A glutamate on a helix lies at the heart of this site, flanked by aromatic side chains and polar loops. The target is a bacterial protein containing an N-acetylmuramoyl-L-alanine amidase domain, and the binder is an antibody Fv.

Target sequence: MRKINKIIVHCSDSDIEAHQDISVIDYWHRERGFAMVGYHYFITWDGTIQKGRDLERVGAHCVGQNADSIGICLGGRHKFTKVQFTTLKALLFDLITRFNLRTTDVYPHNHFDKNKTCPNFDLDKI

Starting design: VH: QVQLQQPGAELVKPGASVKVSCKASGYDSTFVYIYWVKQRPGQGLEWIGRIFLDDGDTNYNQKFKGKATLTVDKSSSTAYMQLSSLTSEDSAVYYCAIRNGLLGRYKYYWGQGTSVTVSS VL: DIVMTQSQKFMSTSVGDRVSVTCKASQNIFSPLAWYQQKPGQSPKALIYSANNRFSGVPDRFTGSGSGTDFTLTISNVQSEDLAEYFCQQYYSDQRTFGAGTKLELK

Predicted starting complex, target first:
Amino acid sequence: MRKINKIIVHCSDSDIEAHQDISVIDYWHRERGFAMVGYHYFITWDGTIQKGRDLERVGAHCVGQNADSIGICLGGRHKFTKVQFTTLKALLFDLITRFNLRTTDVYPHNHFDKNKTCPNFDLDKI
Amino acid sequence: QVQLQQPGAELVKPGASVKVSCKASGYDSTFVYIYWVKQRPGQGLEWIGRIFLDDGDTNYNQKFKGKATLTVDKSSSTAYMQLSSLTSEDSAVYYCAIRNGLLGRYKYYWGQGTSVTVSS
Amino acid sequence: DIVMTQSQKFMSTSVGDRVSVTCKASQNIFSPLAWYQQKPGQSPKALIYSANNRFSGVPDRFTGSGSGTDFTLTISNVQSEDLAEYFCQQYYSDQRTFGAGTKLELK
Repeated sequence: MRKINKIIVHCSDSDIEAHQDISVIDYWHRERGFAMVGYHYFITWDGTIQKGRDLERVGAHCVGQNADSIGICLGGRHKFTKVQFTTLKALLFDLITRFNLRTTDVYPHNHFDKNKTCPNFDLDKI
Repeated sequence: QVQLQQPGAELVKPGASVKVSCKASGYDSTFVYIYWVKQRPGQGLEWIGRIFLDDGDTNYNQKFKGKATLTVDKSSSTAYMQLSSLTSEDSAVYYCAIRNGLLGRYKYYWGQGTSVTVSS
Repeated sequence: DIVMTQSQKFMSTSVGDRVSVTCKASQNIFSPLAWYQQKPGQSPKALIYSANNRFSGVPDRFTGSGSGTDFTLTISNVQSEDLAEYFCQQYYSDQRTFGAGTKLELK
């Protein structure tokens, strides 16, 4: 198992219903030259968790941070649901426990990329 | 089993309004969209808009803004489409359709359609 | 708006044949494309979603393929009950659009 030091939270930057599907994200990422979707998890508007890359695999979701992180993406840009946040919190609790992390090891994407607003919600207020 | 109930026909006069119902049952997701589609002979299928059953969030085909208004009664699981200022161009069969859920095992079903006839 | 073009309005075939209905998008829509069947006097029935996934209860002889701008619905071993009109629809954008339809006729 590769060492996991942090979790990075993203959004898909789309409020289109059809884009609430990791298979669409996978097509987008493959067209950009990735082998597959760069996230480890995708959370749809209805709170369903879709698996992306296996946790043993290094992600492709945050330049410079992929080697020791887990990438979680929520479907949305400005529209997010209460159930998405409930699911995210449950998933974060599970991963924090499993990898012996602290809640301070969870970051929004824009922590590492100051030119972005991703994930377009405040992690501290959900 | 997912089912949609629509009235079979509506006869209306030019300039009036009509409200078409679409009662949904048998869906098993909290994430349900109702879509509306117009069909006239020679025009094929035209998407009118969609409404989220839970909170009434709508998205419209730009061509139907001002013509169609979508609403929902969550307690009865019934969506409504109101057509205003009716003309002969509005005479068509109007379908509702349901998408139950967002993932690959979702169910997708069309109602039987409501024939709207605009006649003086 | 994304224009969906079905270049064949009519296609004639025989029972047992293989037929392909084509649909071209005016821009890249990736994979959110659906196929519908409409028999005379009936409402549309959904066949395919995400370009190549059959809905539950759709016979295996219906196959969707393609991505990007070029999409195909293939019907192998055509049956008499397949006499219908076939429509593609993109749902990649919020301004969803249909093709004009292809009417399959049996000889």

Nothing here is measured; every structure and outcome is a computed prediction. Heavy-chain residues carry the prefix H:, light-chain residues L:, and target residues none. Numbering runs sequentially along each chain.

In the starting model, that glutamate, E17, forms salt bridges with H:R99 and L:R96. The heavy chain also reaches W45, D46, Q50 and K79, while the light chain covers A18, H19, Y27 and W28.

## H:L103T

Is H:L103T likely to gain or lose affinity for the target? It is predicted to gain. H:L103, in CDR-H3, rests against Q50 on a target strand, whereas threonine only grazes D46. More contact cannot explain the gain, but a smaller, more polar side chain may suit these polar surroundings. This mutant becomes the running best.

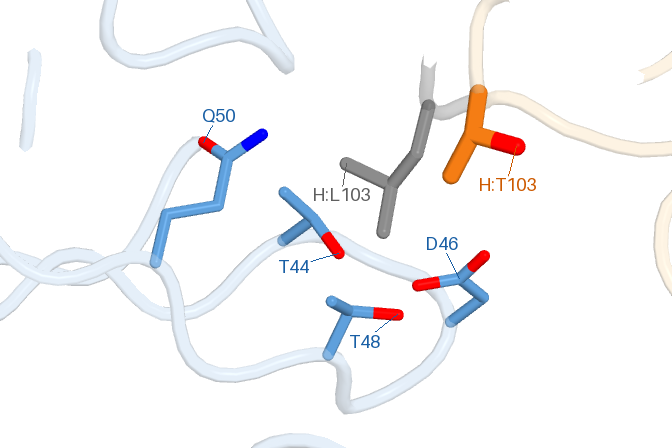
H:L103T near target T44, D46, T48 and Q50, with the old side chain gray, the new one orange and target residues blue. Here and below, any dashes link polar atoms that lie close in one sampled model; the text goes by what most predictions agree on, which may be fewer bonds.

## L:S93G

What is the binding outcome of L:S93G? A large predicted reduction. L:S93, in CDR-L3, only brushes I16, yet with glycine the model cannot place the binder reliably. Glycine frees the backbone, which may unsettle the loop that presents L:Y92 to the target. Serine stays.

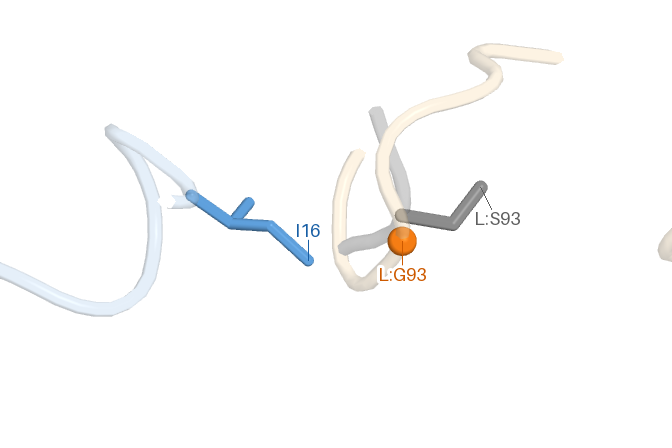
L:S93G beside target I16.

## L:Y91F

Would L:Y91F tighten or loosen the grip on the target? Loosen it, the model predicts. L:Y91, in CDR-L3, lies against A18, and the mutant has no dependable binding pose. Phenylalanine keeps the ring and drops a hydroxyl that shows no hydrogen bond to the target, so the contacts leave this loss unexplained. Tyrosine is retained.

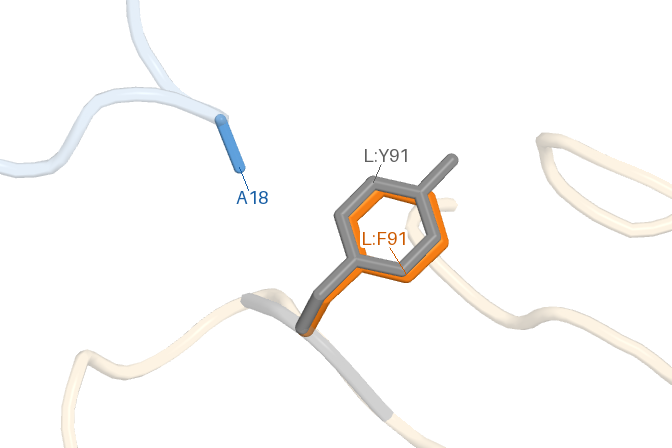
L:Y91F beside target A18.

## H:D57N

Would H:D57N be preferred over the running best? No, the running best is predicted to bind far better. H:D57, in CDR-H2, forms a salt bridge with K79 in the starting model, though it only skims that lysine in the running best. With asparagine, the binder's placement becomes uncertain. Similar shape without the charge suggests that attraction to K79 matters even at a distance. Aspartate stays.

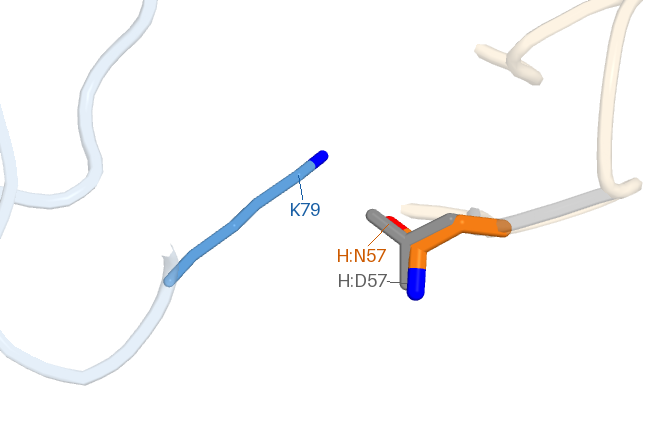
H:D57N near target K79, with the mutant laid onto the earlier design's pose.

## H:F31L

Does H:F31L make a better or a worse binder? A worse one, by prediction. H:F31, in CDR-H1, spreads across W45, D46, T81 and V83. Leucine holds W45 and D46 but loses the others, probably because a flat ring covers this patch more fully. The substitution is dropped.

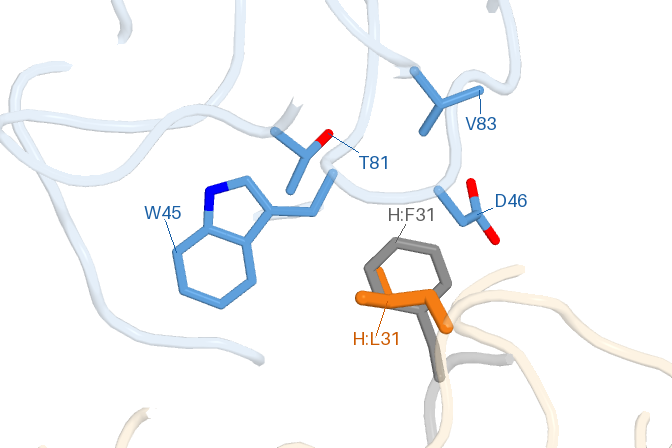
H:F31L near target W45, D46, T81 and V83.

## L:S93T

Can L:S93T out-bind the running best? Yes, it is predicted to. Serine and threonine both make only glancing contact with I16, so the interface offers no direct explanation. Threonine's branched side chain may steady CDR-L3, which would also fit the glycine result. The running best now carries H:L103T and L:S93T.

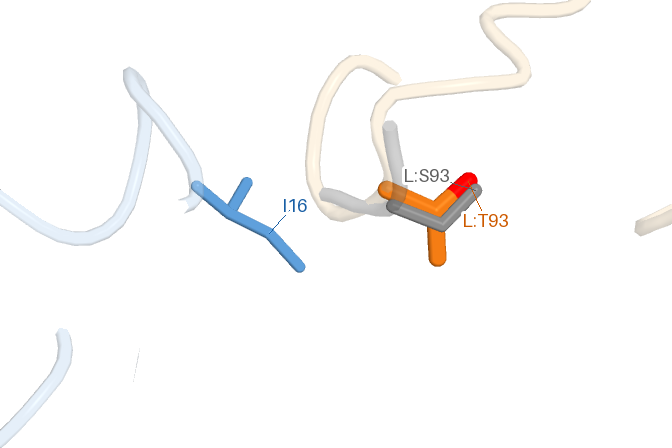
L:S93T beside target I16.

## H:L102G

Is H:L102G likely to gain or lose affinity? Likely neither; predicted affinity roughly holds. H:L102, in CDR-H3, sits against W45 and D46, while glycine offers a backbone hydrogen bond to D46 instead.

Elsewhere, H:Y35 settles against E17 and H:F52 against W45 and K79. However, H:D57 loses its salt bridge with K79, and L:N28 its hydrogen bond to E31. These gains and losses may cancel, and leucine is kept.

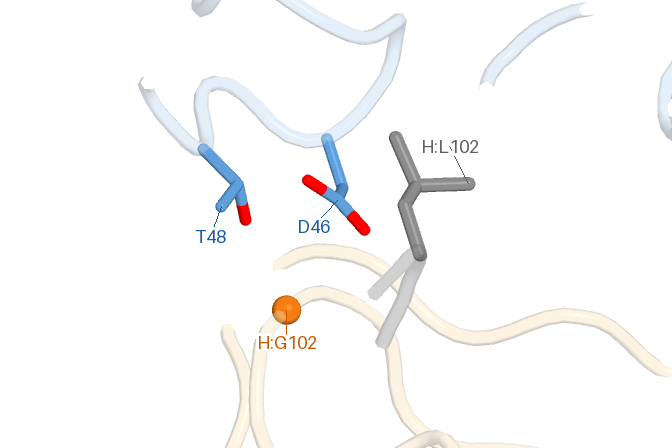
H:L102G near target D46 and T48, with the old binder laid onto the new pose.

## H:F31I

What does H:F31I do to binding? The model predicts a reduction. Phenylalanine touches W45, D46 and T81 in the running best, but isoleucine keeps only D46. H:F52 picks up W45 and K79, and H:D55 forms a salt bridge with K79, apparently without making up for the missing ring. Phenylalanine stays.

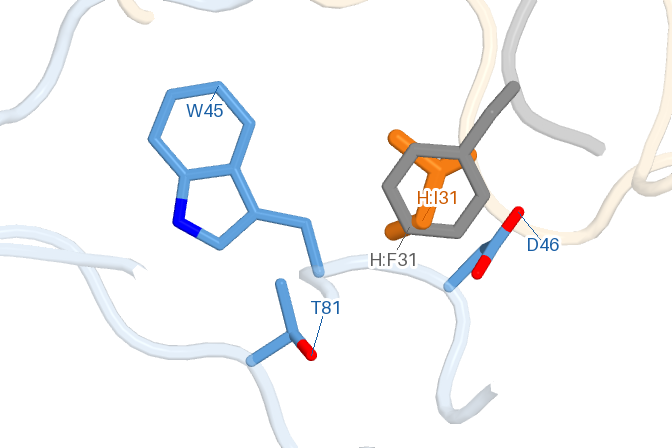
H:F31I near target W45, D46 and T81.

## L:Y92F

Would L:Y92F tighten or loosen the grip? It is predicted to loosen it sharply. L:Y92, in CDR-L3, nestles against H19 and W28, hydrogen-bonding to W28 and, through the backbone, to H19. Phenylalanine merely grazes I16, A18 and H19, and L:S31 also comes away from Y27.

New contacts from H:D55 to K79 and H:L102 to E17 do not rescue the mutant. The hydroxyl seems to hold the ring in place, so tyrosine remains.

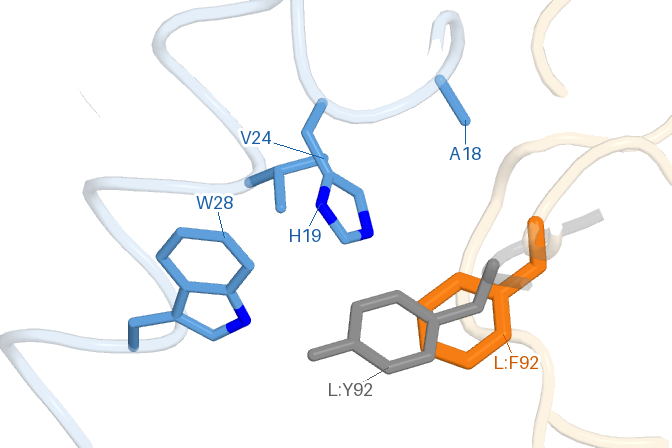
L:Y92F near target A18, H19, V24 and W28.

## H:F31M

Would H:F31M be favored over the running best for engaging the target? No, its predicted binding is far weaker. Methionine keeps phenylalanine's contact with T81 but gives up W45 and D46, and L:N28 loses its hydrogen bond to E31. Together with leucine and isoleucine, this suggests that the patch needs an aromatic shape as well as hydrophobicity. The substitution is discarded.

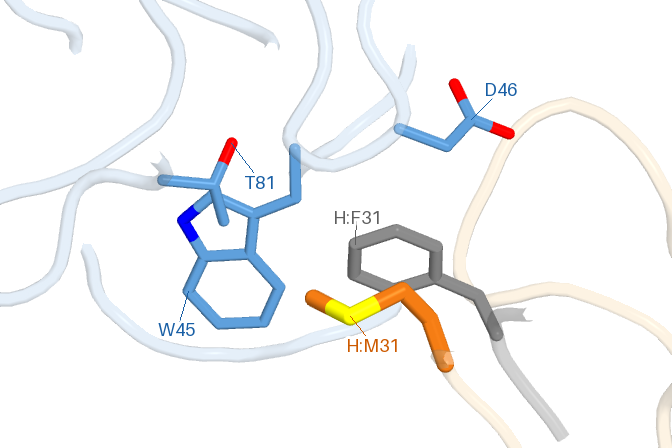
H:F31M near target W45, D46 and T81.

## H:Y33R

Does H:Y33R turn this into a better or a worse binder? A much better one, the model predicts. H:Y33, in CDR-H1, leans on E17. Arginine keeps that contact and adds a salt bridge, while H:Y35 closes against E17 and H:F52 against W45 and K79.

H:R99 loses its own salt bridge with E17, and H:F31 leaves T81. The benefit may therefore come from a better-placed positive charge and the packing around it. This mutant becomes the running best, with the earlier substitutions retained.

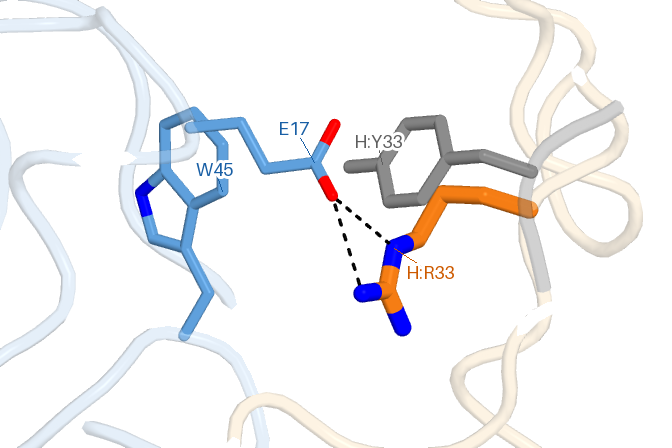
H:Y33R near target E17 and W45.

## H:Y106L

Can H:Y106L out-bind the running best? No, the prediction is about a tie. Neither tyrosine nor leucine at this CDR-H3 position keeps steady contact with the target, which probably explains the indifference. Tyrosine is left in place.

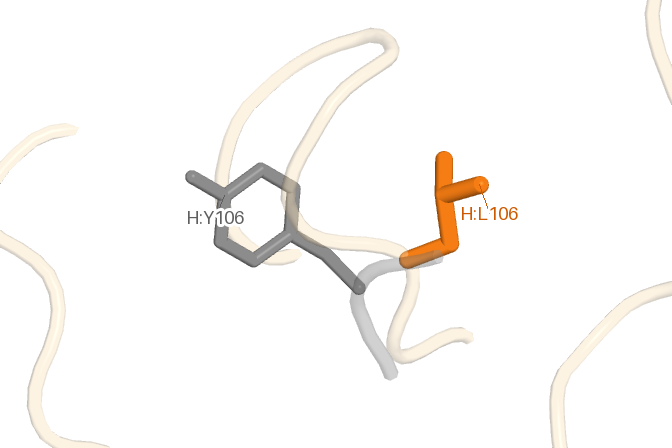
H:Y106L, with no target residue close enough to be drawn.

## L:Y92V

Is L:Y92V likely to gain or lose affinity? It is predicted to lose a great deal. Tyrosine's packing and hydrogen bonds at H19 and W28 give way to a model with no trustworthy pose. Valine lacks both ring and hydroxyl, and since the ring alone also fares badly, the site appears to need the whole tyrosine. The running best is unchanged.

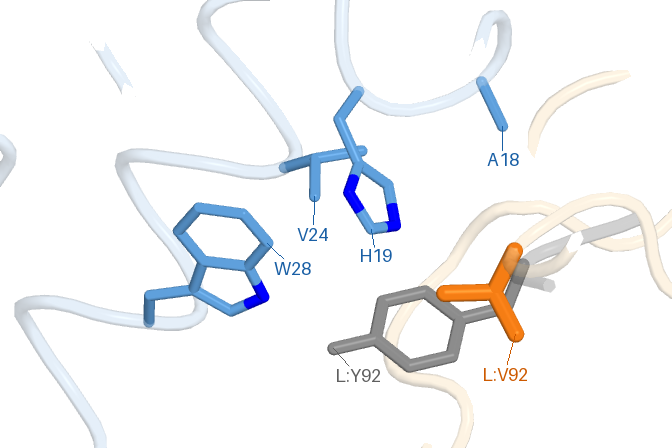
L:Y92V near target A18, H19, V24 and W28, with the mutant laid onto the earlier design's pose.

## H:T103I

What is the binding outcome of H:T103I? A predicted reduction. Threonine hardly reaches Q50, whereas isoleucine presses against it, and H:R33 gains a salt bridge with D46. But neighboring H:L102 loses its packing with Q20 and W45 and its backbone hydrogen bond to D46.

Leucine and isoleucine both contact Q50 and both trail threonine, suggesting that hydrophobic bulk here keeps the loop from seating well. Threonine stays.

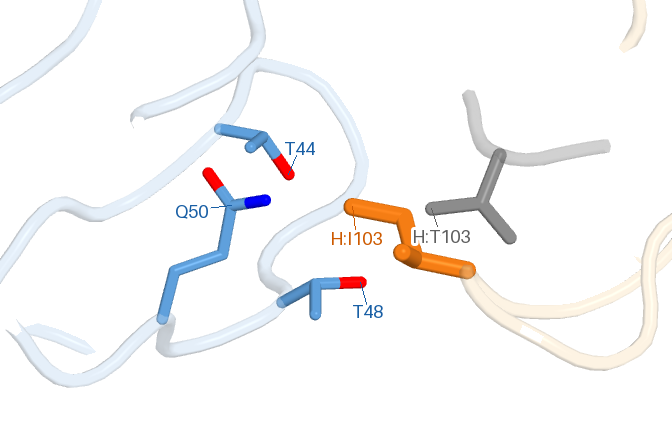
H:T103I near target T44, T48 and Q50.

## What the target wants

The best design overall carries H:Y33R, H:L103T and L:S93T. It is predicted to bind far better than the start, with a confidently modelled interface.

Final design: VH: QVQLQQPGAELVKPGASVKVSCKASGYDSTFVRIYWVKQRPGQGLEWIGRIFLDDGDTNYNQKFKGKATLTVDKSSSTAYMQLSSLTSEDSAVYYCAIRNGLTGRYKYYWGQGTSVTVSS VL: DIVMTQSQKFMSTSVGDRVSVTCKASQNIFSPLAWYQQKPGQSPKALIYSANNRFSGVPDRFTGSGSGTDFTLTISNVQSEDLAEYFCQQYYTDQRTFGAGTKLELK

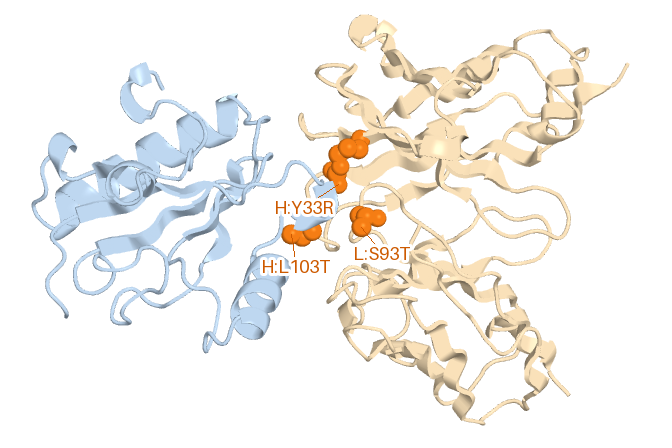
The whole final complex, with the target pale blue, the binder pale orange and side chains that differ from the start as orange spheres.

The predictions favor complementary charge: arginine at H:33 joins H:R50 and L:R96 around E17, while H:D55 and H:D57 face K79. They also favor specific aromatics, with phenylalanine at H:31 over W45 and D46, tyrosine at L:91 against A18, and tyrosine at L:92 bonded to H19 and W28. L:F30 covers Y27, W28 and E31, though no mutant tests it.

Threonine is the preferred choice among those tried at H:103 and L:93, where target contact is light. H:102 tolerates glycine and H:106 leucine, without predicted benefit. The models argue against neutralizing H:D57, removing the hydroxyl of L:Y91 or L:Y92, replacing the H:F31 ring with a nonaromatic chain, placing glycine at L:93, or putting a bulky hydrophobe at H:103.